The target is gamma-glutamylcyclotransferase from Rothia.

Target sequence: MGGSNHFLLAGKDERQEPATLEGAVLVDNGRFPYLLDSPEVLGTLDDVGAVRGALVHVDGTDWERVSAVLDELEGCSTEHPVDNRNLYNRLQREVTTASGKRELAWVYIPPVARQAELAELYPMIKSGDWMDRA

Starting minibinder sequence: MIGLTKREVEEAMKIFGAKGVAIIPWSDDEVVVIVRAPESVDPEDVKRAFEELARKHGAYVDDVYLFGPAEDFPFPSMNPKVLVVEAQ

In silico complex, binder last:
Amino acid sequence: MGGSNHFLLAGKDERQEPATLEGAVLVDNGRFPYLLDSPEVLGTLDDVGAVRGALVHVDGTDWERVSAVLDELEGCSTEHPVDNRNLYNRLQREVTTASGKRELAWVYIPPVARQAELAELYPMIKSGDWMDRA
Amino acid sequence: MIGLTKREVEEAMKIFGAKGVAIIPWSDDEVVVIVRAPESVDPEDVKRAFEELARKHGAYVDDVYLFGPAEDFPFPSMNPKVLVVEAQ
Repeated sequence: MGGSNHFLLAGKDERQEPATLEGAVLVDNGRFPYLLDSPEVLGTLDDVGAVRGALVHVDGTDWERVSAVLDELEGCSTEHPVDNRNLYNRLQREVTTASGKRELAWVYIPPVARQAELAELYPMIKSGDWMDRA
Repeated sequence: MIGLTKREVEEAMKIFGAKGVAIIPWSDDEVVVIVRAPESVDPEDVKRAFEELARKHGAYVDDVYLFGPAEDFPFPSMNPKVLVVEAQ
């Protein structure tokens, strides 16, 4: 749980399902992916597809605690989830499940100011899928 | 200030067949533990084992979060304060 390819939705159940996030790319730091979606990064690419990941459903009664734990894991300020000093920002993005349902989910994304550097340092995962990164 | 070592965490992981552990310093004397292990593992057993380890370093475990060994779950953190240990 956590990371740029896990999308989080507070609701009535606890489960995971495949989902995609359009208009973003993944890069591979050797241990886990970064999702990059800034206009500067995307503008350098010939083709921008989708990021494949998981929509993680979190029970709404647990959401405040779970999000605080994940914020600490990811180096994101719970009080300022969008801040250039975060390691990741926590932002909402639309994702699409395998059934075609669209959900507004929380995603950990590097601050825009860092994304060009990350795209330069780390190789792109052409498939958009961490599980198919070779 | 918690001084758990990778070696100590690896030894605790073997008890449960854990695939990965993240240890998050929550306060001066408190940690939260995230474990990737089989769903049959009882979180209270994990808490007891890491409590014993944390106590040696003057700390205690606030919570344990247990995740199954999902193949699509990379163990994610670039936060240098989090100790991440993966099974070999």

Every structure and binding outcome here comes from computation, and none has been measured in an experiment.

## Design 1: Trp26Ile + Pro76Leu

The binder's Trp26, on its first strand, lies against the target's helical Ala68, Val69 and Glu72. Its loop residue Pro76 rests on target Gly2 and Gly3. Is this design a better, worse or equivalent binder?

Prediction: A far worse binder.

No reliable bound arrangement emerges. Isoleucine may cover too little of the helix, or the loop may need proline's rigidity, but the effects cannot be separated. The starting design remains the parent sequence.

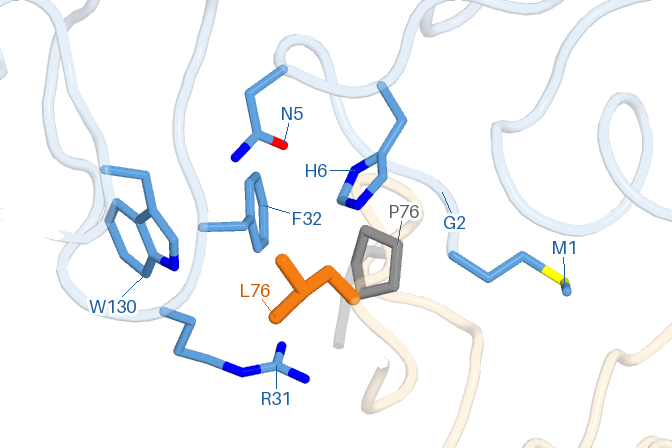
Pro76Leu near target Met1, Gly2, Phe32 and Trp130, with the old side chain gray, the new one orange and the target's residues blue. These views use one predicted model apiece and draw its polar contacts as dashes; only those that persist from model to model count as bonds in the text.

## Design 2: Asp63Ala

Asp63, on the binder's third strand, only grazes target Arg65. Does the edit send binding up, down or leave it flat?

Prediction: Flat.

Alanine also just brushes Arg65, so the acid probably contributes little in this setting. The edit is not kept.

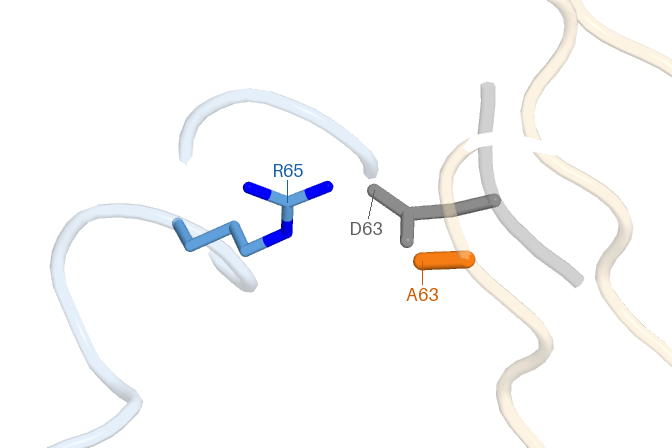
Asp63Ala beside target Arg65.

## Design 3: Phe73Arg + Pro76His

In the binder's loop, Phe73 touches target His6, and Pro76 sits on target Gly2 and Gly3. Does this pair make the binder stick better?

Prediction: Yes, it improves binding.

Arg73 forms a salt bridge with target Asp129 and lies against Asn5, His6, Gly53 and Met131. His76 hydrogen-bonds to the target's Gly2 backbone and touches Phe32. Both new side chains offer polar interactions the old ones could not, which may explain their joint gain. This becomes the parent sequence.

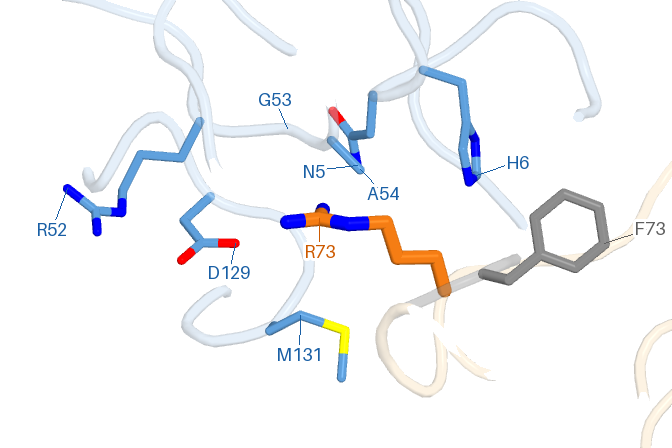
Phe73Arg among target Asn5, His6, Gly53, Asp129 and Met131.

## Design 4: Ile24Met + Gly68Arg

Ile24, on the binder's first strand, packs against target Glu72 and Leu73. Binder loop residue Gly68 lightly touches target Gln16. What's the binding verdict?

Prediction: Unfavorable, with weaker binding.

The binder docks differently. Met24 meets target Ala68 and Val69 instead, and Arg68 finds no lasting partner. A flexible methionine may locate the helix less precisely, or arginine may disturb a loop suited to glycine. Neither edit is kept.

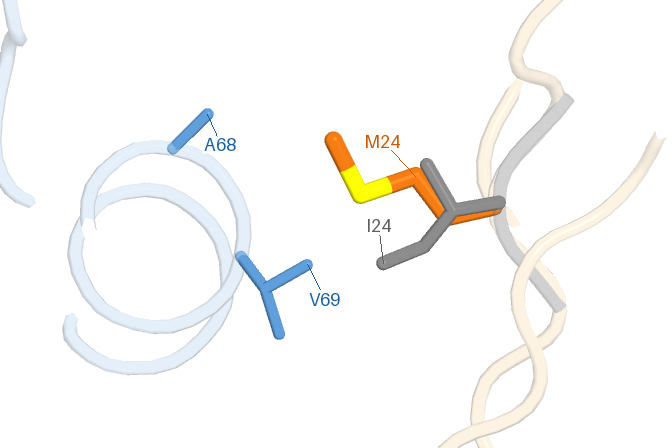
Ile24Met by target Ala68 and Val69, with the old binder laid onto the new pose.

## Design 5: Gly68Asn + Asn79His

The binder's Gly68 grazes target Gln16, while its loop residue Asn79 hydrogen-bonds to the backbone of target Glu72. Better binder, worse binder or equivalent?

Prediction: A much worse binder.

Asn68 makes a backbone hydrogen bond to Gln16, and His79 still bonds to Glu72. Elsewhere, binder Asp63 loses a salt bridge that it makes with target Arg65 in the parent sequence, and binder Arg73 leaves target Gly53 and Met131. Distant losses may outweigh the local bonds. The parent sequence stands.

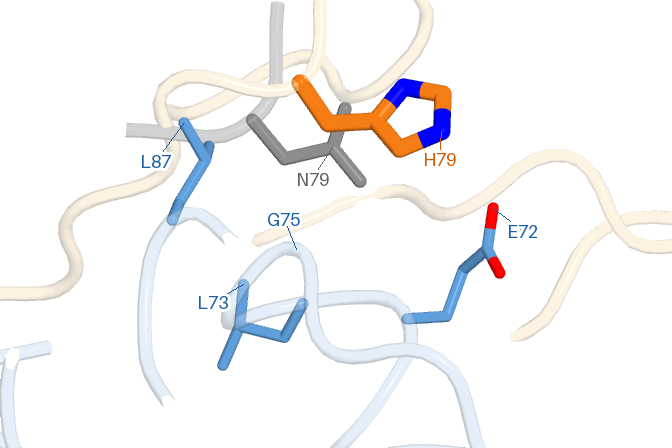
Asn79His near target Glu72, Leu73, Gly75 and Leu87.

## Design 6: Ile24Met + Pro74Ile

Binder Ile24 leans on target Glu72 and Leu73, and Pro74 in the binder's loop nestles against target Phe32, Pro33 and Trp130. Does binding go up, down or stay flat?

Prediction: Down, by a long way.

The complex has no dependable structure. Proline restrains the backbone and stacks well on aromatic rings, so losing it could unsettle the loop, though Met24 may also contribute. Both edits are dropped.

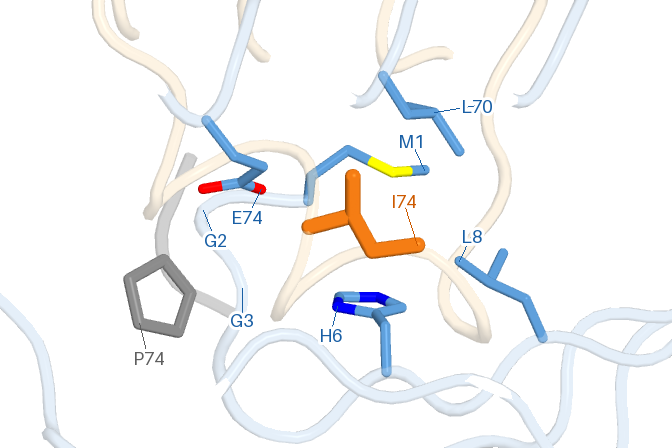
Pro74Ile near target Met1, Gly2, Gly3 and His6, with the variant laid onto the earlier design's pose.

## Design 7: Tyr65Ile

Tyr65, on the binder's third strand, packs against Val66 and Val69 of the target helix. Does isoleucine help the binder hold on?

Prediction: Yes, it improves binding greatly.

Ile65 touches the same valines, so the contacts alone do not explain the gain. Plausibly, a compact, branched side chain fits this nonpolar patch more snugly, and isoleucine also favors strands. This is the new parent sequence.

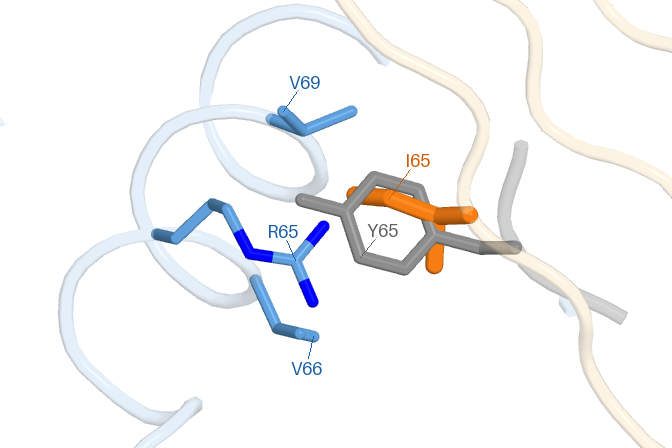
Tyr65Ile facing target Arg65, Val66 and Val69.

## Design 8: Asp72Glu

The binder's loop residue Asp72 makes only glancing contact with target Met131. What's the verdict on lengthening it by one carbon?

Prediction: Unfavorable, with far weaker binding.

Glu72 is just as peripheral. Binder His76 gains contacts with target Met1 and Gly2, while binder Ala70 loses a backbone hydrogen bond to target Gln16. These changes hardly account for so large a drop; perhaps aspartate helps shape the loop. The edit is discarded.

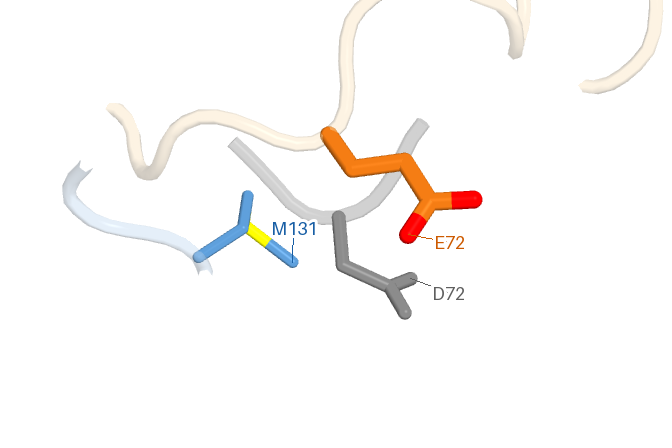
Asp72Glu beside target Met131.

## Design 9: His57Tyr + Ser77Ala

His57, in the binder's second helix, has no consistent contact with the target. Binder loop residue Ser77 touches target Leu73 and hydrogen-bonds to its backbone. Is the result better, worse or equivalent?

Prediction: A better binder.

Tyr57 also stays clear of the target. Ala77 gives up the hydrogen bond but still rests on Leu73, while binder His76 gains a backbone bond with target Met1, packing on Gly2 and a hydrogen bond to Tyr88. Alanine may let the loop settle better, although an indirect effect of Tyr57 is possible. Both edits join the parent sequence.

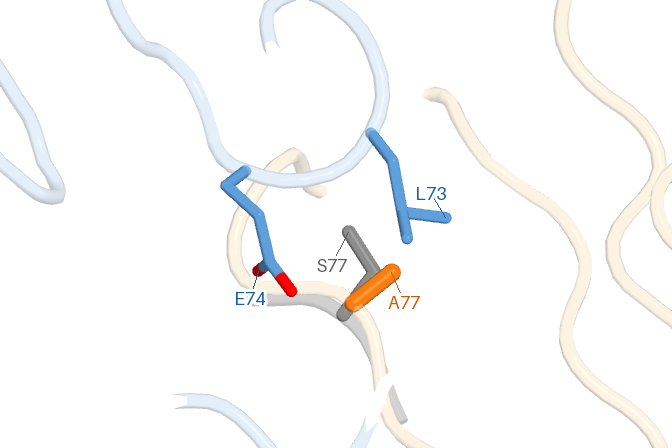
Ser77Ala beside target Leu73 and Glu74.

## Design 10: Asp63Ile + Val82Leu

Binder Asp63 now packs against target Arg65 and forms a salt bridge with it. Val82, in a binder loop, touches target Leu73. Up, down or flat for binding?

Prediction: Sharply down.

Both new residues keep their neighbors, but the salt bridge goes and the binder shifts. Its Ile24, Trp26 and Phe75 lose target Leu73, Glu72 and Met1 respectively, while its Asp72 gains Met131. The acid may matter more than it did in design 2, or the larger leucine may push the binder aside. Neither edit stays.

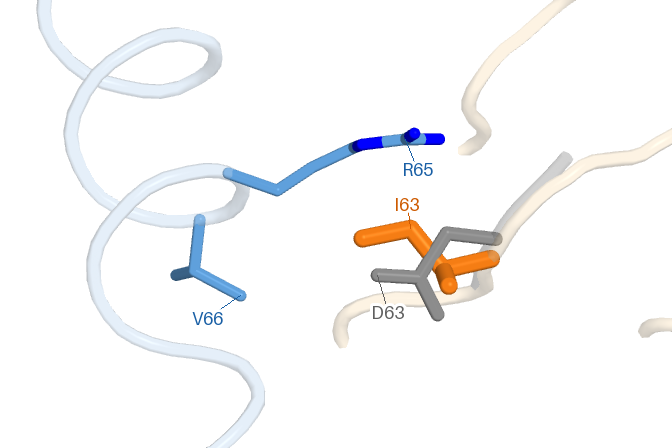
Asp63Ile by target Arg65 and Val66, with the old binder laid onto the new pose.

## Design 11: Ile24Leu + Phe75Tyr

Binder Ile24 contacts target Glu72 and Leu73, and Phe75 in the binder's loop lies on target Met1. Do these edits make the binder stick better?

Prediction: No, they make binding much worse.

No convincing pose is found. Leucine branches differently from isoleucine, and tyrosine adds a hydroxyl that needs room and a partner. Either could upset a close fit. The parent sequence is unchanged.

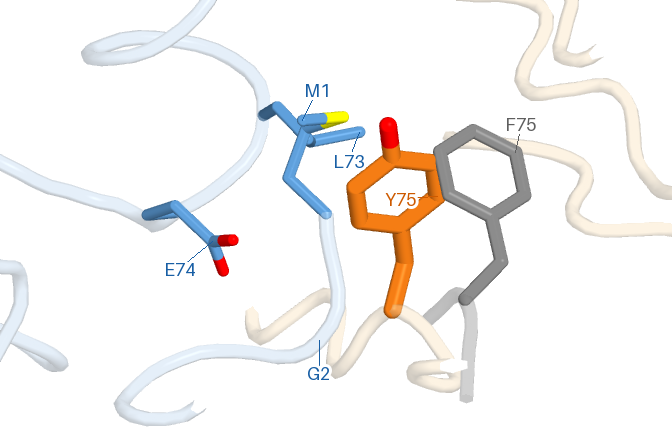
Phe75Tyr near target Met1, Gly2, Leu73 and Glu74, with the variant laid onto the earlier design's pose.

## Design 12: Val32Arg

Val32, on the binder's second strand, sits against target Val69. What's the binding verdict on a long, charged replacement?

Prediction: Indifferent, with no real change.

Arg32 only skims Val69. Binder Glu71 picks up target Gln16, Glu17 and Ala54, while binder Arg73 and His76 lose hydrogen bonds to target Arg52 and Tyr88, and binder Val82 leaves target Leu73. Gains and losses may cancel. Valine is retained.

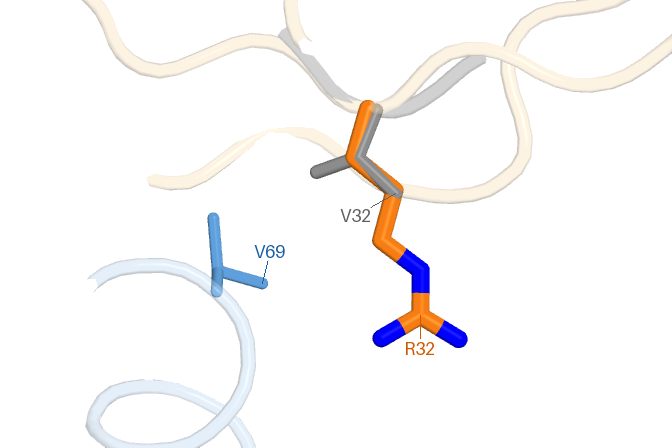
Val32Arg beside target Val69.

## Design 13: Ile65Tyr + Met78His

Binder Ile65 covers target Val66 and Val69. Met78, in the binder's loop, lies among target Phe32, Tyr34, Glu74, Leu87 and Tyr88, and its backbone hydrogen-bonds to Leu73 and Glu74. Better, worse or equivalent?

Prediction: A far worse binder.

Tyr65 keeps the valines and hydrogen-bonds to target Arg65. His78 keeps the aromatic neighbors and bonds to Tyr88, but loses Leu73, Glu74 and Leu87. The binder's Phe67 and Gly68 also part from target Val56 and Gln16. Undoing design 7 probably hurts, and polar histidine may suit the largely hydrophobic pocket poorly. Both edits are set aside.

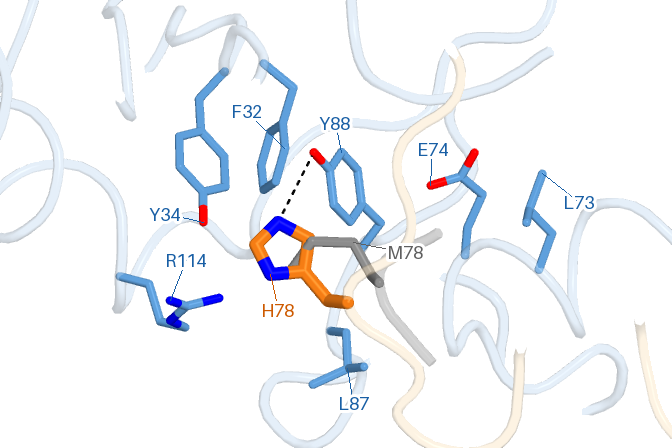
Met78His among target Phe32, Tyr34, Leu73, Glu74, Leu87 and Tyr88.

## Design 14: Pro25Ala + Met78Leu

Pro25, on the binder's first strand, just reaches target Glu72, while binder Met78 occupies the pocket around target Phe32, Tyr34, Leu87 and Tyr88. Does binding move up, down or stay flat?

Prediction: Steeply down.

Ala25 has no stable contact, and Leu78 retains only target Phe32 and Tyr88. Binder Arg73, His76 and Asn79 lose hydrogen bonds to the target's backbone. The pocket may need methionine's unbranched reach as well as its hydrophobicity, though Ala25 could share the blame. The parent sequence stays.

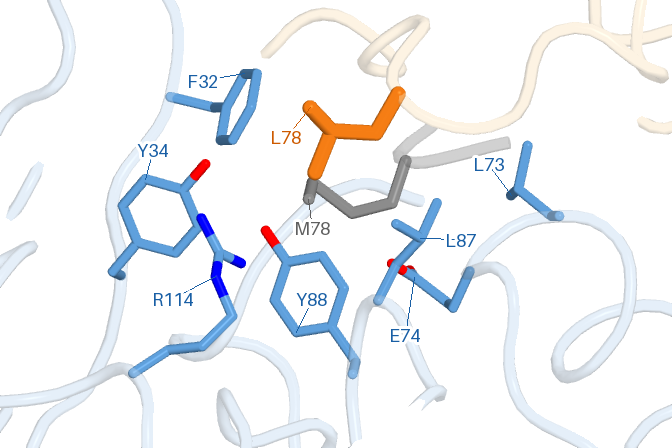
Met78Leu among target Phe32, Tyr34, Leu73, Glu74, Leu87 and Tyr88.

## Design 15: Phe75Met + Pro80Asn

In the binder's loop, Phe75 rests on target Met1, and Pro80 brushes target Leu87. Does this pair tighten binding?

Prediction: No, it weakens binding greatly.

The binder's placement becomes uncertain. Both edits swap rings for more flexible residues, which might loosen the loop. Neither is carried forward.

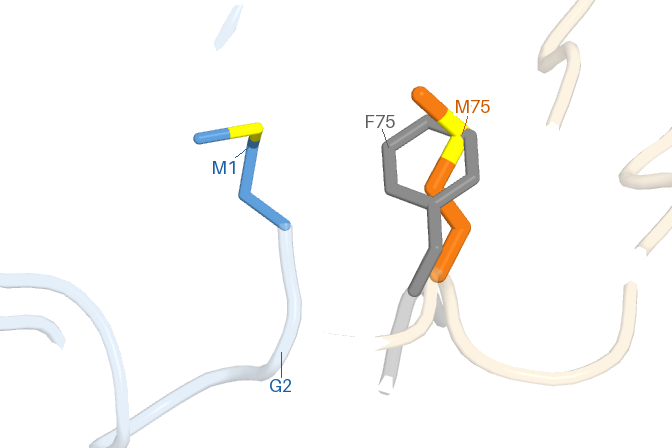
Phe75Met near target Met1 and Gly2, with the variant laid onto the earlier design's pose.

## Design 16: Pro74Glu + Asn79Ser

Binder Pro74 packs against target Trp130 and shares a backbone hydrogen bond with Gly2. Binder Asn79 hydrogen-bonds to target Glu72 and the backbone of Leu73. What's the binding verdict?

Prediction: Unfavorable, with much weaker binding.

No trustworthy complex results. Glutamate brings charge and flexibility to a nonpolar contact, and serine may be too short to replace asparagine's bonds. Either could be responsible, and neither is kept.

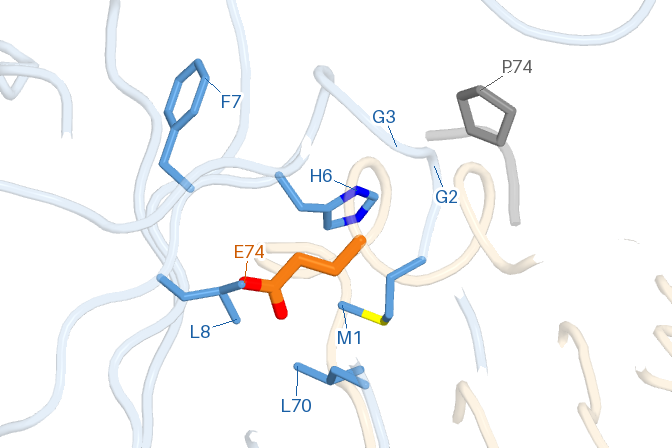
Pro74Glu near target Met1, Gly2, Gly3 and His6, with the variant laid onto the earlier design's pose.

## What the target wants

The best overall is design 9, carrying His57Tyr + Tyr65Ile + Phe73Arg + Pro76His + Ser77Ala. It is predicted to bind far better than the starting design, with a confidently modelled interface.

Final sequence: MIGLTKREVEEAMKIFGAKGVAIIPWSDDEVVVIVRAPESVDPEDVKRAFEELARKYGAYVDDVILFGPAEDRPFHAMNPKVLVVEAQ

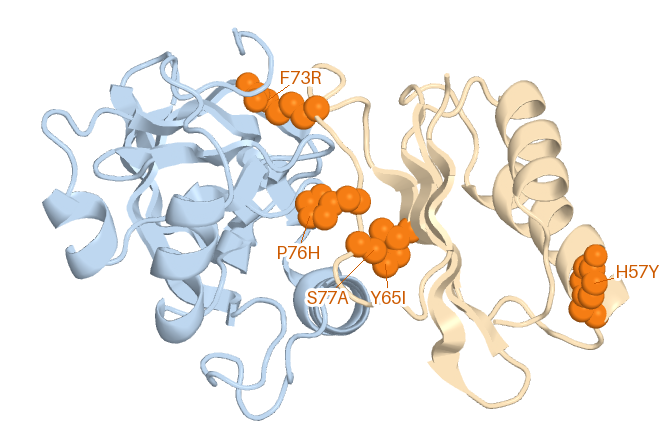
The whole final complex, with the target pale blue, the binder pale orange and side chains that differ from the start as orange spheres.

The predictions favor a hydrophobic binder face against the target helix around Val69 and Leu73, supplied by Ile24, Trp26, Ile34, Ile65, Phe67 and Val82. The clearest single lesson is isoleucine over tyrosine at binder position 65. Alongside, binder Asp63 pairs with target Arg65, while position 32 tolerates arginine without benefit.

They also favor a binder loop with a particular mix of side chains: positively charged Arg73 for target Asp129, rigid Pro74 against Trp130, aromatic Phe75 on Met1, hydrogen-bonding His76 near Tyr88, small Ala77 on Leu73, slender Met78 in the aromatic pocket, and the amide of Asn79 at Glu72.

The predictions argue against lengthening binder Asp72, and against replacing Ile24, Trp26, Gly68, Pro74, Phe75, Met78 or Asn79, although those seven were changed only in paired edits. Similar chemistry is no guarantee here, and an added hydrogen bond does not ensure better predicted binding when contacts elsewhere give way.